Refining a minibinder against Csm2

Csm2 is a small subunit of type III CRISPR interference complexes, and the version studied here comes from Oribacterium sp. oral taxon 078. The site was a mainly helical surface, with tyrosines and small nonpolar residues flanked by charged ones. All structures were modeled, so every effect on binding should be read as a prediction, not a measurement.

Target sequence: MADMKMNNGEKNYRKNPEQNSYGRTGQQEVHRNIDVKNYVDEAEKVIKALIERKSKKNMISTSKLRNLLSMSSDIYNEILMEKGSSLSKTIEAKICYMRVRFYYEAGREESVKAFLNEADAFEQIKKIEGSREKFFFFHHYLESLVAFHRYYVEKND

Starting 64-residue binder: SEDEEQVEELREKLAEVLAEYEAGLDLKEAYKKLADIAEEYIDNEDAIEYLKEFLEEFEEEIEQ

Structure prediction before any mutation:
């Protein structure tokens, strides 16, 4: 009694890991090699690339972007109350939860998906791997993205 | 429909993660599995909404 509609037949490929991350939209996956020396420049490039897509309605809204930053900021503040270079298990779980929430927001909103893909954000989050320093780096990258969005997108409202 | 089949698949995967957590899987590993599941279903809005509902219930349970 489980069949209610006929809208299937396509097989899911598991041969190409890159297609598992965003391949269904047909967009080119963006990969960024971001470090402490270039992350501000890379953040600016992300925002400019999104503007160049010529679809202002597909630009992530200020409220959605601030929501993403808020999740990271909450974790950042909790980390400041911890000691050491390693993150506690509780904080690592919260970072994984943030990744789930980012996937959720991307799945609900094409503009959020486009933003996170252009920023290569999921790979940057995966690179944290329990490192306090790498989480701080990711957080500052996200702050830079917000700053350039404010500068280039909100200014040109 | 394919969307409904995917939601049913998602439900089974989420139930498995919950069962593993109740059996002793630590929270970080549970959320890591949930993130991998979310990535798999990112293009199915009904599945993503179901995942959100699951996450809200899951968070309430672990806070106890």
């Amino acid at each position: 009694m489980a069949d209610m509609k006929m809208n299937n037949g396509e097989k899911n490929y598991r041969k190409n890991p890159e297609q598992n991350s965003y391949g269904r939209t047909g967009q080119q996956e963006v990969h960024r090699n971001i470090d402490v020396k270039n992350y501000v420049d890379e953040a600016e490039k992300v925002i400019k690339a999104l503007i160049e897509r010529k679809s202002k309605k597909n630009m992530i809204s200020t409220s959605k972007l601030r929501n993403l930053l808020s999740m990271s900021s909450d974790i950042y503040n909790e980390i400041l109350m911890e000691k050491g270079s390693s993150l506690s298990k509780t904080i690592e779980a919260k970072i994984c939860y943030m990744r789930v929430r980012f996937y959720y927001e991307a799945g609900r909103e094409e503009s959020v998906k486009a933003f996170l893909n252009e920023a290569d954000a999921f790979e940057q989050i995966k690179k944290i791997e329990g490192s306090r320093e790498k989480f701080f780096f990711f957080h500052h990258y996200l702050e830079s993205l917000v700053a350039f969005h404010r500068y280039y997108v909100e200014k040109n409202d | 429909s394919e969307d409904e089949e995917q939601v049913e698949e998602l439900r089974e995967k989420l139930a498995e993660v919950l069962a593993e957590y109740e059996a002793g899987l630590d929270l970080k590993e549970a959320y890591k599995k949930l993130a991998d599941i979310a990535e798999e279903y990112i293009d199915n809005e009904d599945a993503i909404e179901y995942l959100k509902e699951f996450l809200e219930e899951f968070e309430e349970e672990i806070e106890q």

The binder met the target through its second and third helices and the loop between them. Each design was made from the best design so far and compared with it. Changes always refer to binder residues.

The first design was Y31→E + E39→D + E40→Y, all in helix 2. Y31 had rested against target A93, C96 and Y97, E39 had hydrogen-bonded to target Y103 and formed a salt bridge with K126, and E40 had no consistent partner. Predicted affinity decreased sharply, and no reliable pose emerged. Putting a charge on a largely nonpolar patch was a plausible cause, though shortening E39 may have contributed.

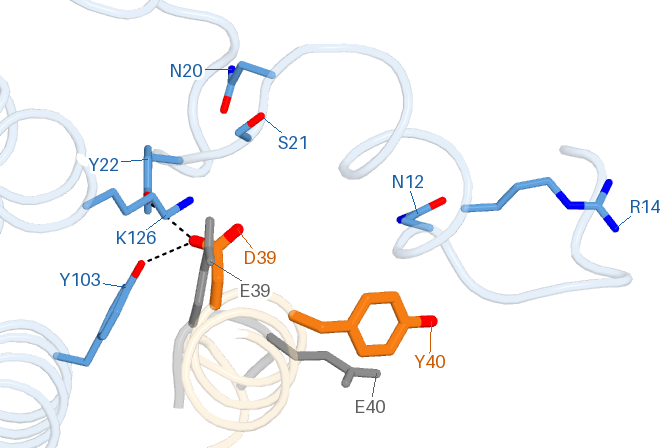
E39→D + E40→Y near target Y103 and K126, with old side chains gray, new ones orange and target residues blue. Here and below, any dashes link polar atoms that lie close in one sampled model; the description keeps to bonds found in a majority of the models.

Next came E2→V + I48→M. E2, in helix 1, made no lasting target contact, while I48, in helix 3, lay against target Y104 and G107. The calculation favored this design, and both changes were kept. M48 had the same partners and V2 had none. Flexible methionine may have fitted the surface better than branched isoleucine, but its effect was not isolated.

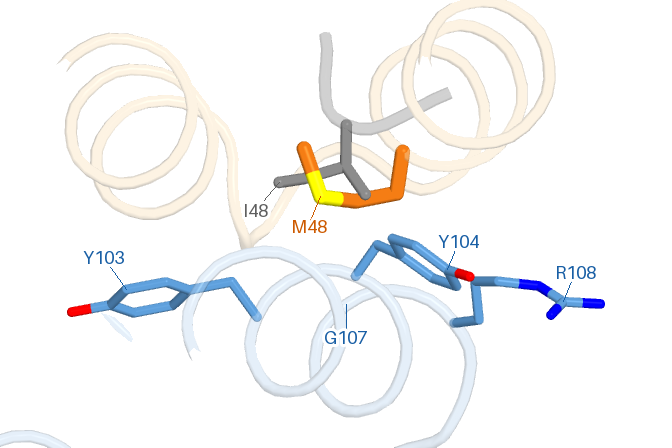
I48→M beside target Y104 and G107.

D26→S + M48→Q altered a loop residue that grazed target K89, along with the methionine on target Y104 and G107. This pair was strongly disfavored by the calculation, which could not place the binder with confidence. Glutamine is similar in size to methionine, but its polar amide is probably costly to bury there.

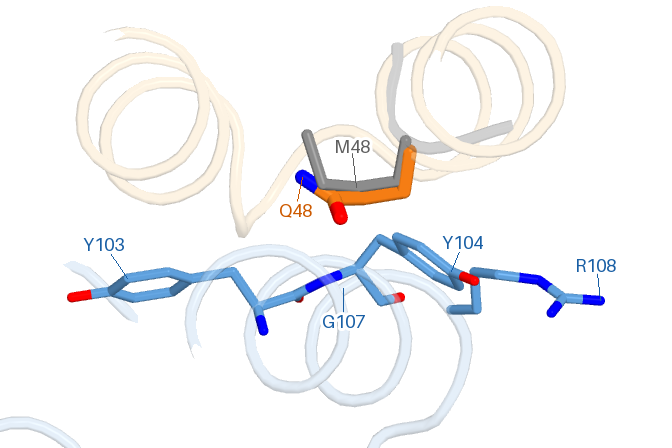
M48→Q with target Y104 and G107.

In the loop between helices 2 and 3, I42→V + D43→N changed a residue touching target Y103 and another paired with target K113. Predicted affinity increased, and the pair was carried forward. V42 contacted both Y103 and A106, while N43 replaced the salt bridge to K113 with a hydrogen bond. The smaller valine may have let the loop settle more comfortably.

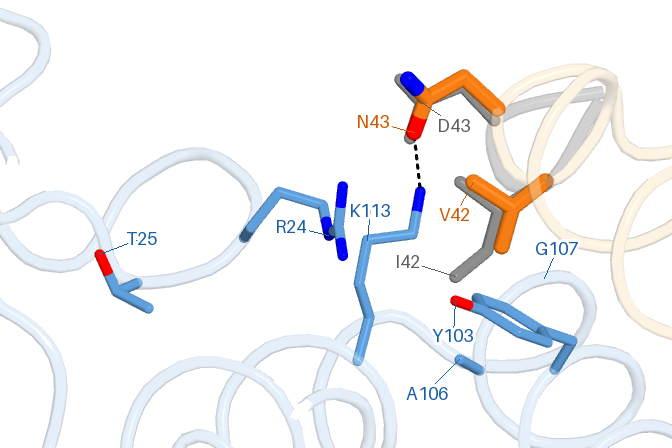
I42→V + D43→N near target Y103, A106 and K113.

K28→V + V42→L followed. K28, in helix 2, had lain against target E92 and A93, forming a salt bridge with E92, and V42 had sat on target Y103 and A106. The result was a large decrease in predicted affinity. V28 kept both neighbors but lost the charge pairing, and L42 reached further, to target G107 and K113. The lost salt bridge or crowding at the loop could have outweighed the added contacts.

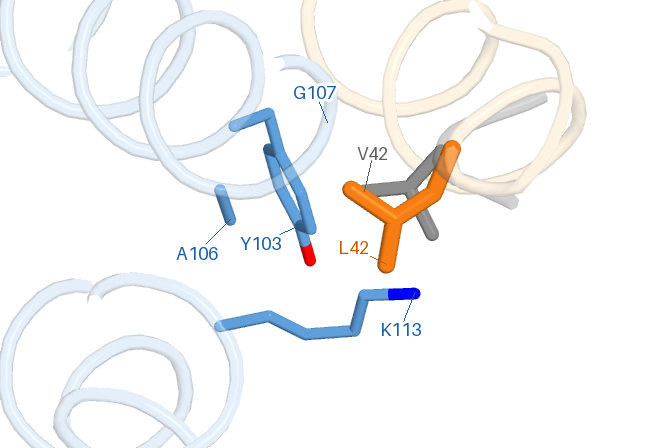
V42→L among target Y103, A106, G107 and K113.

Q6→E + L34→I + E45→K touched all three helices. Q6 had no regular partner, L34 only brushed target V100, and E45 lay at the fringe of target G107 and R108. This combination was favored by the calculation and became the best design so far. I34 now packed against V100, while E6 and K45 gained no contacts. Closer nonpolar packing was the likeliest explanation, although the charge changes may also have mattered.

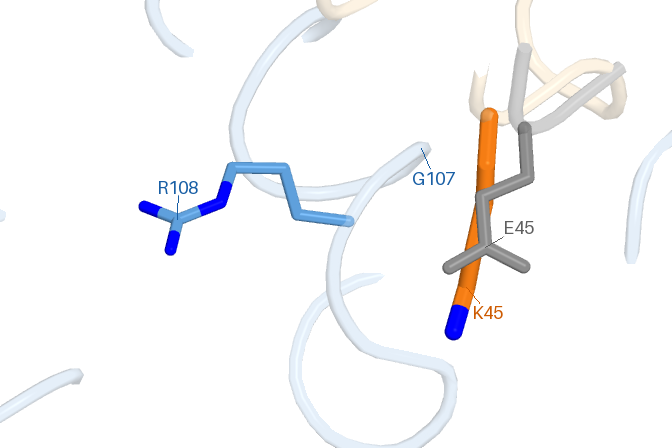
E45→K near target G107 and R108.

L27→Y + Y31→W enlarged two helix 2 residues, the first resting on target A93 and the second on A93, C96 and Y97. Predicted affinity decreased steeply. The binder adopted a different pose, with Y27 on target G107 and W31 on Y103, suggesting that the original patch could not accommodate both larger rings.

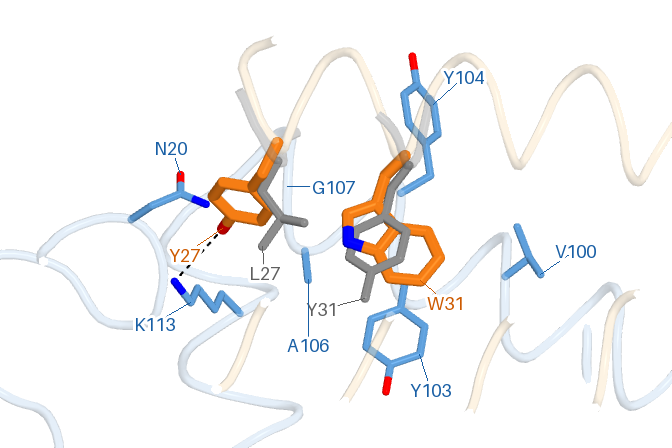
L27→Y + Y31→W with target Y103 and G107.

In N43→K + K52→T + L55→K, the loop asparagine had hydrogen-bonded to target K113. In helix 3, K52 had leaned on target Y104, and L55 on Y97 and V100. The calculation strongly disfavored the design and gave no dependable pose. K43 would face another positive charge, and K55 would bring charge onto a nonpolar surface, so either could have been responsible.

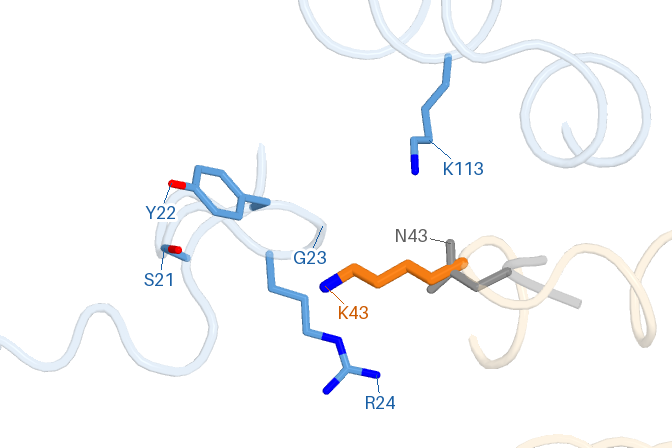
N43→K near target R24 and K113.

K32→F + I34→L + M48→L replaced a helix 2 lysine that skimmed target C96 and R99, the isoleucine on target V100 and the methionine on target Y104. Predicted affinity decreased greatly. F32 packed against C96 and L48 against Y104 and G107, but L34 drew back from V100, and binder E39 lost its salt bridge to target K126. Nonpolar character alone apparently did not ensure a good fit.

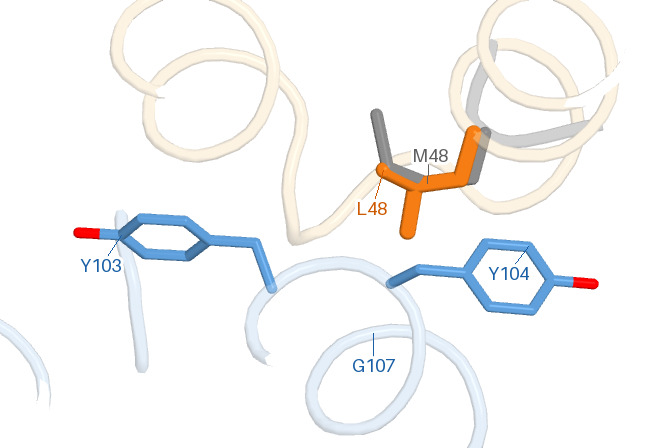
M48→L beside target Y104 and G107.

E39→D + E49→M changed two glutamates. E39 had engaged target Y103 and K126, and E49, in helix 3, had paired with target R108. This design was heavily disfavored by the calculation. D39 retained its hydrogen bond and packing with Y103 but lost K126, probably because aspartate is shorter. M49 only grazed R108, so both salt bridges were gone.

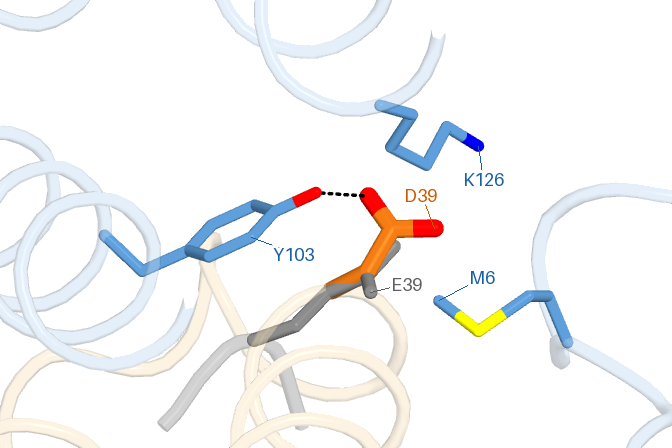
E39→D with target Y103 and K126.

A35→W + E49→I replaced the helix 2 alanine nestled against target R99 and V100, and the glutamate paired with target R108. Predicted affinity decreased by a wide margin, with no trustworthy pose. Tryptophan probably could not fit where the helices approached so closely.

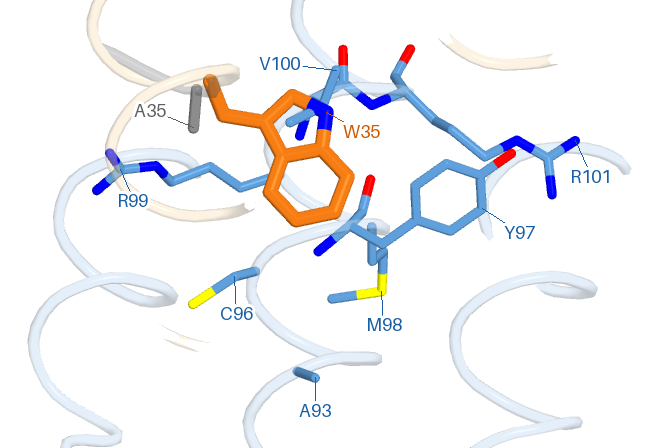
A35→W near target C96, R99 and V100.

V42→S + N43→Y returned to the loop, where valine touched target Y103 and A106 and asparagine bonded to target K113. The calculation strongly disfavored the pair. S42 kept Y103 but lost A106, and Y43 made only glancing contact with K113. New packing along helix 3 apparently did not make up for a looser loop.

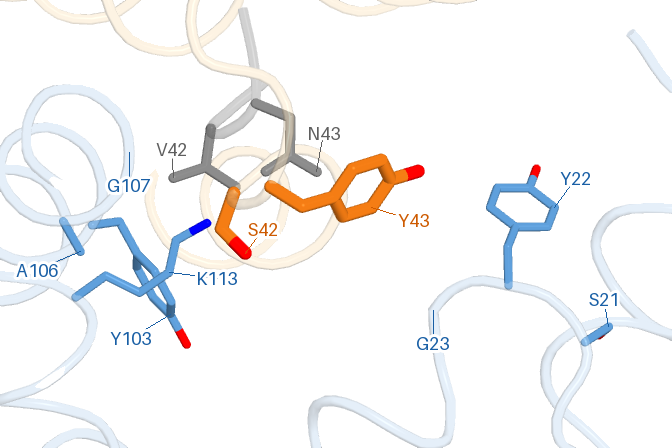
V42→S + N43→Y near target Y103, A106 and K113.

K28→V + Y31→V altered the lysine paired with target E92 and the tyrosine covering target A93, C96 and Y97. Predicted affinity decreased. V28 added contact with target K89 but could not form the salt bridge, and V31 held C96 and Y97 but lost A93. The smaller residues seemed to preserve the pose while gripping less well.

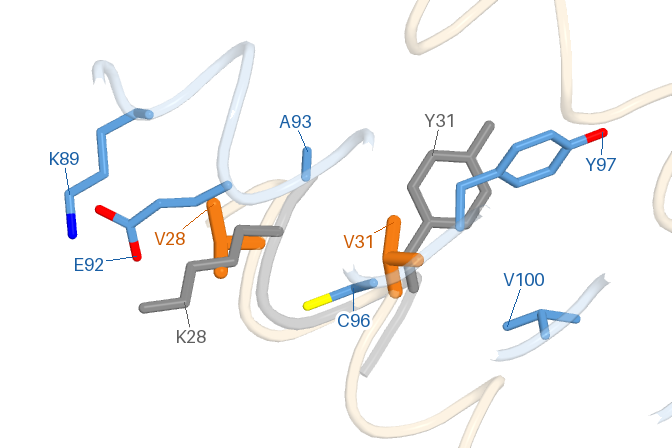
K28→V + Y31→V with target K89, E92, A93, C96 and Y97.

Y31→H + E39→S + L51→Q changed that same tyrosine, the glutamate engaging target Y103 and K126, and a helix 3 leucine on target V100. A large decrease in predicted affinity followed, and the binder's placement became uncertain. The design probably suffered from making nonpolar contacts more polar while also removing the charge that met K126.

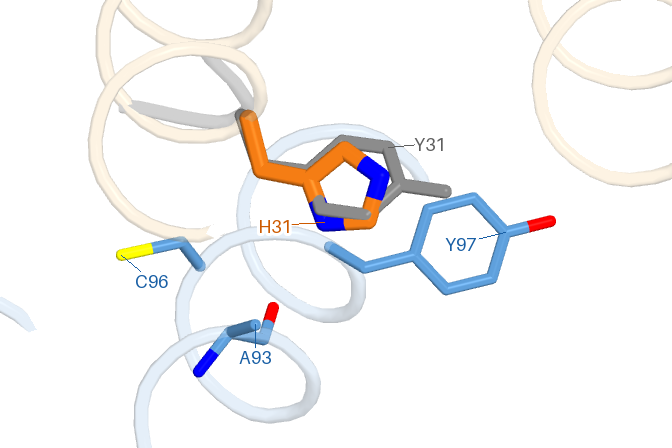
Y31→H beside target A93, C96 and Y97.

M48→F + L51→F put aromatic rings where methionine had touched target Y104 and leucine had touched target V100. These changes were strongly disfavored by the calculation. F48 spread across target Y103, Y104 and G107 and F51 stayed on V100, but the pose shifted. The rigid rings may have pushed the binder out of its earlier fit.

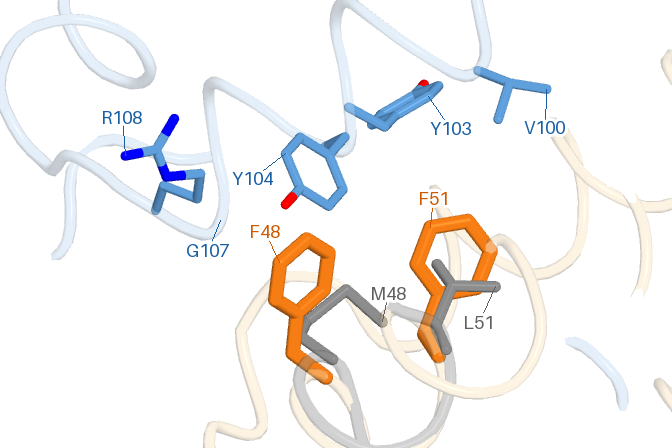
M48→F + L51→F with target V100, Y103, Y104 and G107.

In R11→K + E49→D + E63→N, only E49 had a steady partner, through its salt bridge to target R108. R11 sat in helix 1 and E63 at the end of helix 3. Predicted affinity increased, and all three changes were retained. None of the new residues touched the target consistently, so the contacts did not explain the gain. The R108 bridge was evidently dispensable, which pointed toward E39→D and A35→W as the likelier problems in the earlier designs that changed E49.

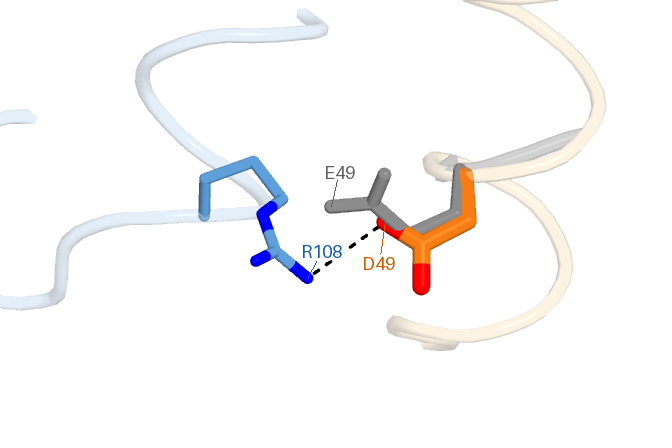
E49→D near target R108.

K28→D + L55→H reversed the charge paired with target E92 and replaced the leucine on target Y97 and V100. The calculation disfavored this design. D28 found a salt bridge to target K89 but sat near the like-charged E92. H55 added contacts, including a hydrogen bond to target Y104, while binder E59 lost its bond to target Y97. Repulsion and a more polar residue on the nonpolar patch may have offset the gains.

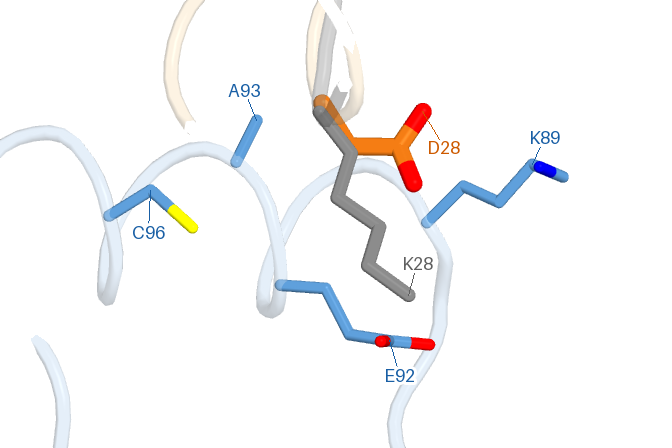
K28→D among target K89, E92 and A93.

E40→K + N43→D + K45→L changed residues in and around the loop. E40 had brushed target R24, N43 had hydrogen-bonded to target K113 and the R24 backbone, and K45 had skirted target G107 and R108. Predicted affinity decreased. The pose shifted, with D43 forming salt bridges to target R14 and K113, L45 resting on R108 and K40 grazing target E10. Losing the backbone bond may have mattered, since asparagine can donate a hydrogen bond and charged aspartate cannot.

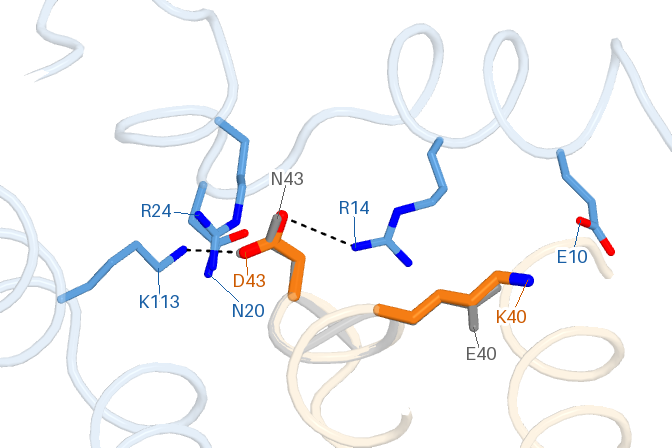
E40→K + N43→D near target E10, R14, R24 and K113.

The best design overall carried E2→V + Q6→E + R11→K + L34→I + I42→V + D43→N + E45→K + I48→M + E49→D + E63→N. Its predicted affinity was far higher than that of the start, and its interface was modeled with confidence.

Final sequence: SVDEEEVEELKEKLAEVLAEYEAGLDLKEAYKKIADIAEEYVNNKDAMDYLKEFLEEFEEEINQ

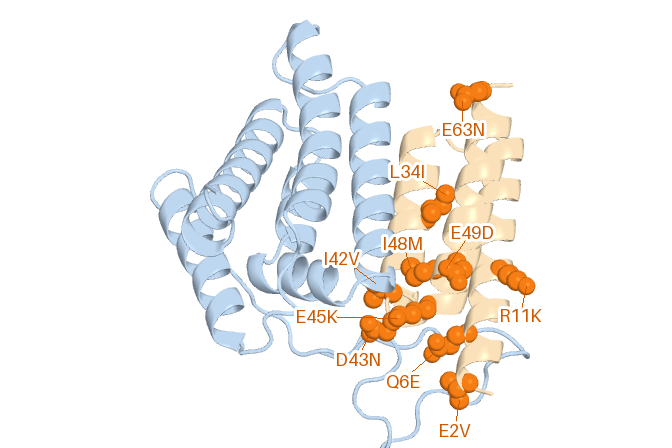
The final complex, with the target pale blue, the binder pale orange and side chains that differ from the start as orange spheres.

The predictions favored a closely fitted nonpolar center. Binder L27 and Y31 covered the target patch around A93, I34 and L55 met target V100, and position 35 stayed small. Compact V42 suited target Y103 and A106, and flexible M48 suited Y104. Around this center, the favored arrangement had binder K28 pairing with target E92, a full-length glutamate at 39 reaching target Y103 and K126, and N43 bonding to target K113 and the R24 backbone. Binder D36 with target R99, and binder E59 with target Y97, persisted untested.

Because changes came in groups, these preferences remain inferences. The calculations argued against larger rings at binder positions 27, 31, 35, 48 and 51, polar or charged replacements in the center, and a positive charge facing target K113. Extra contacts or salt bridges did not by themselves raise predicted affinity.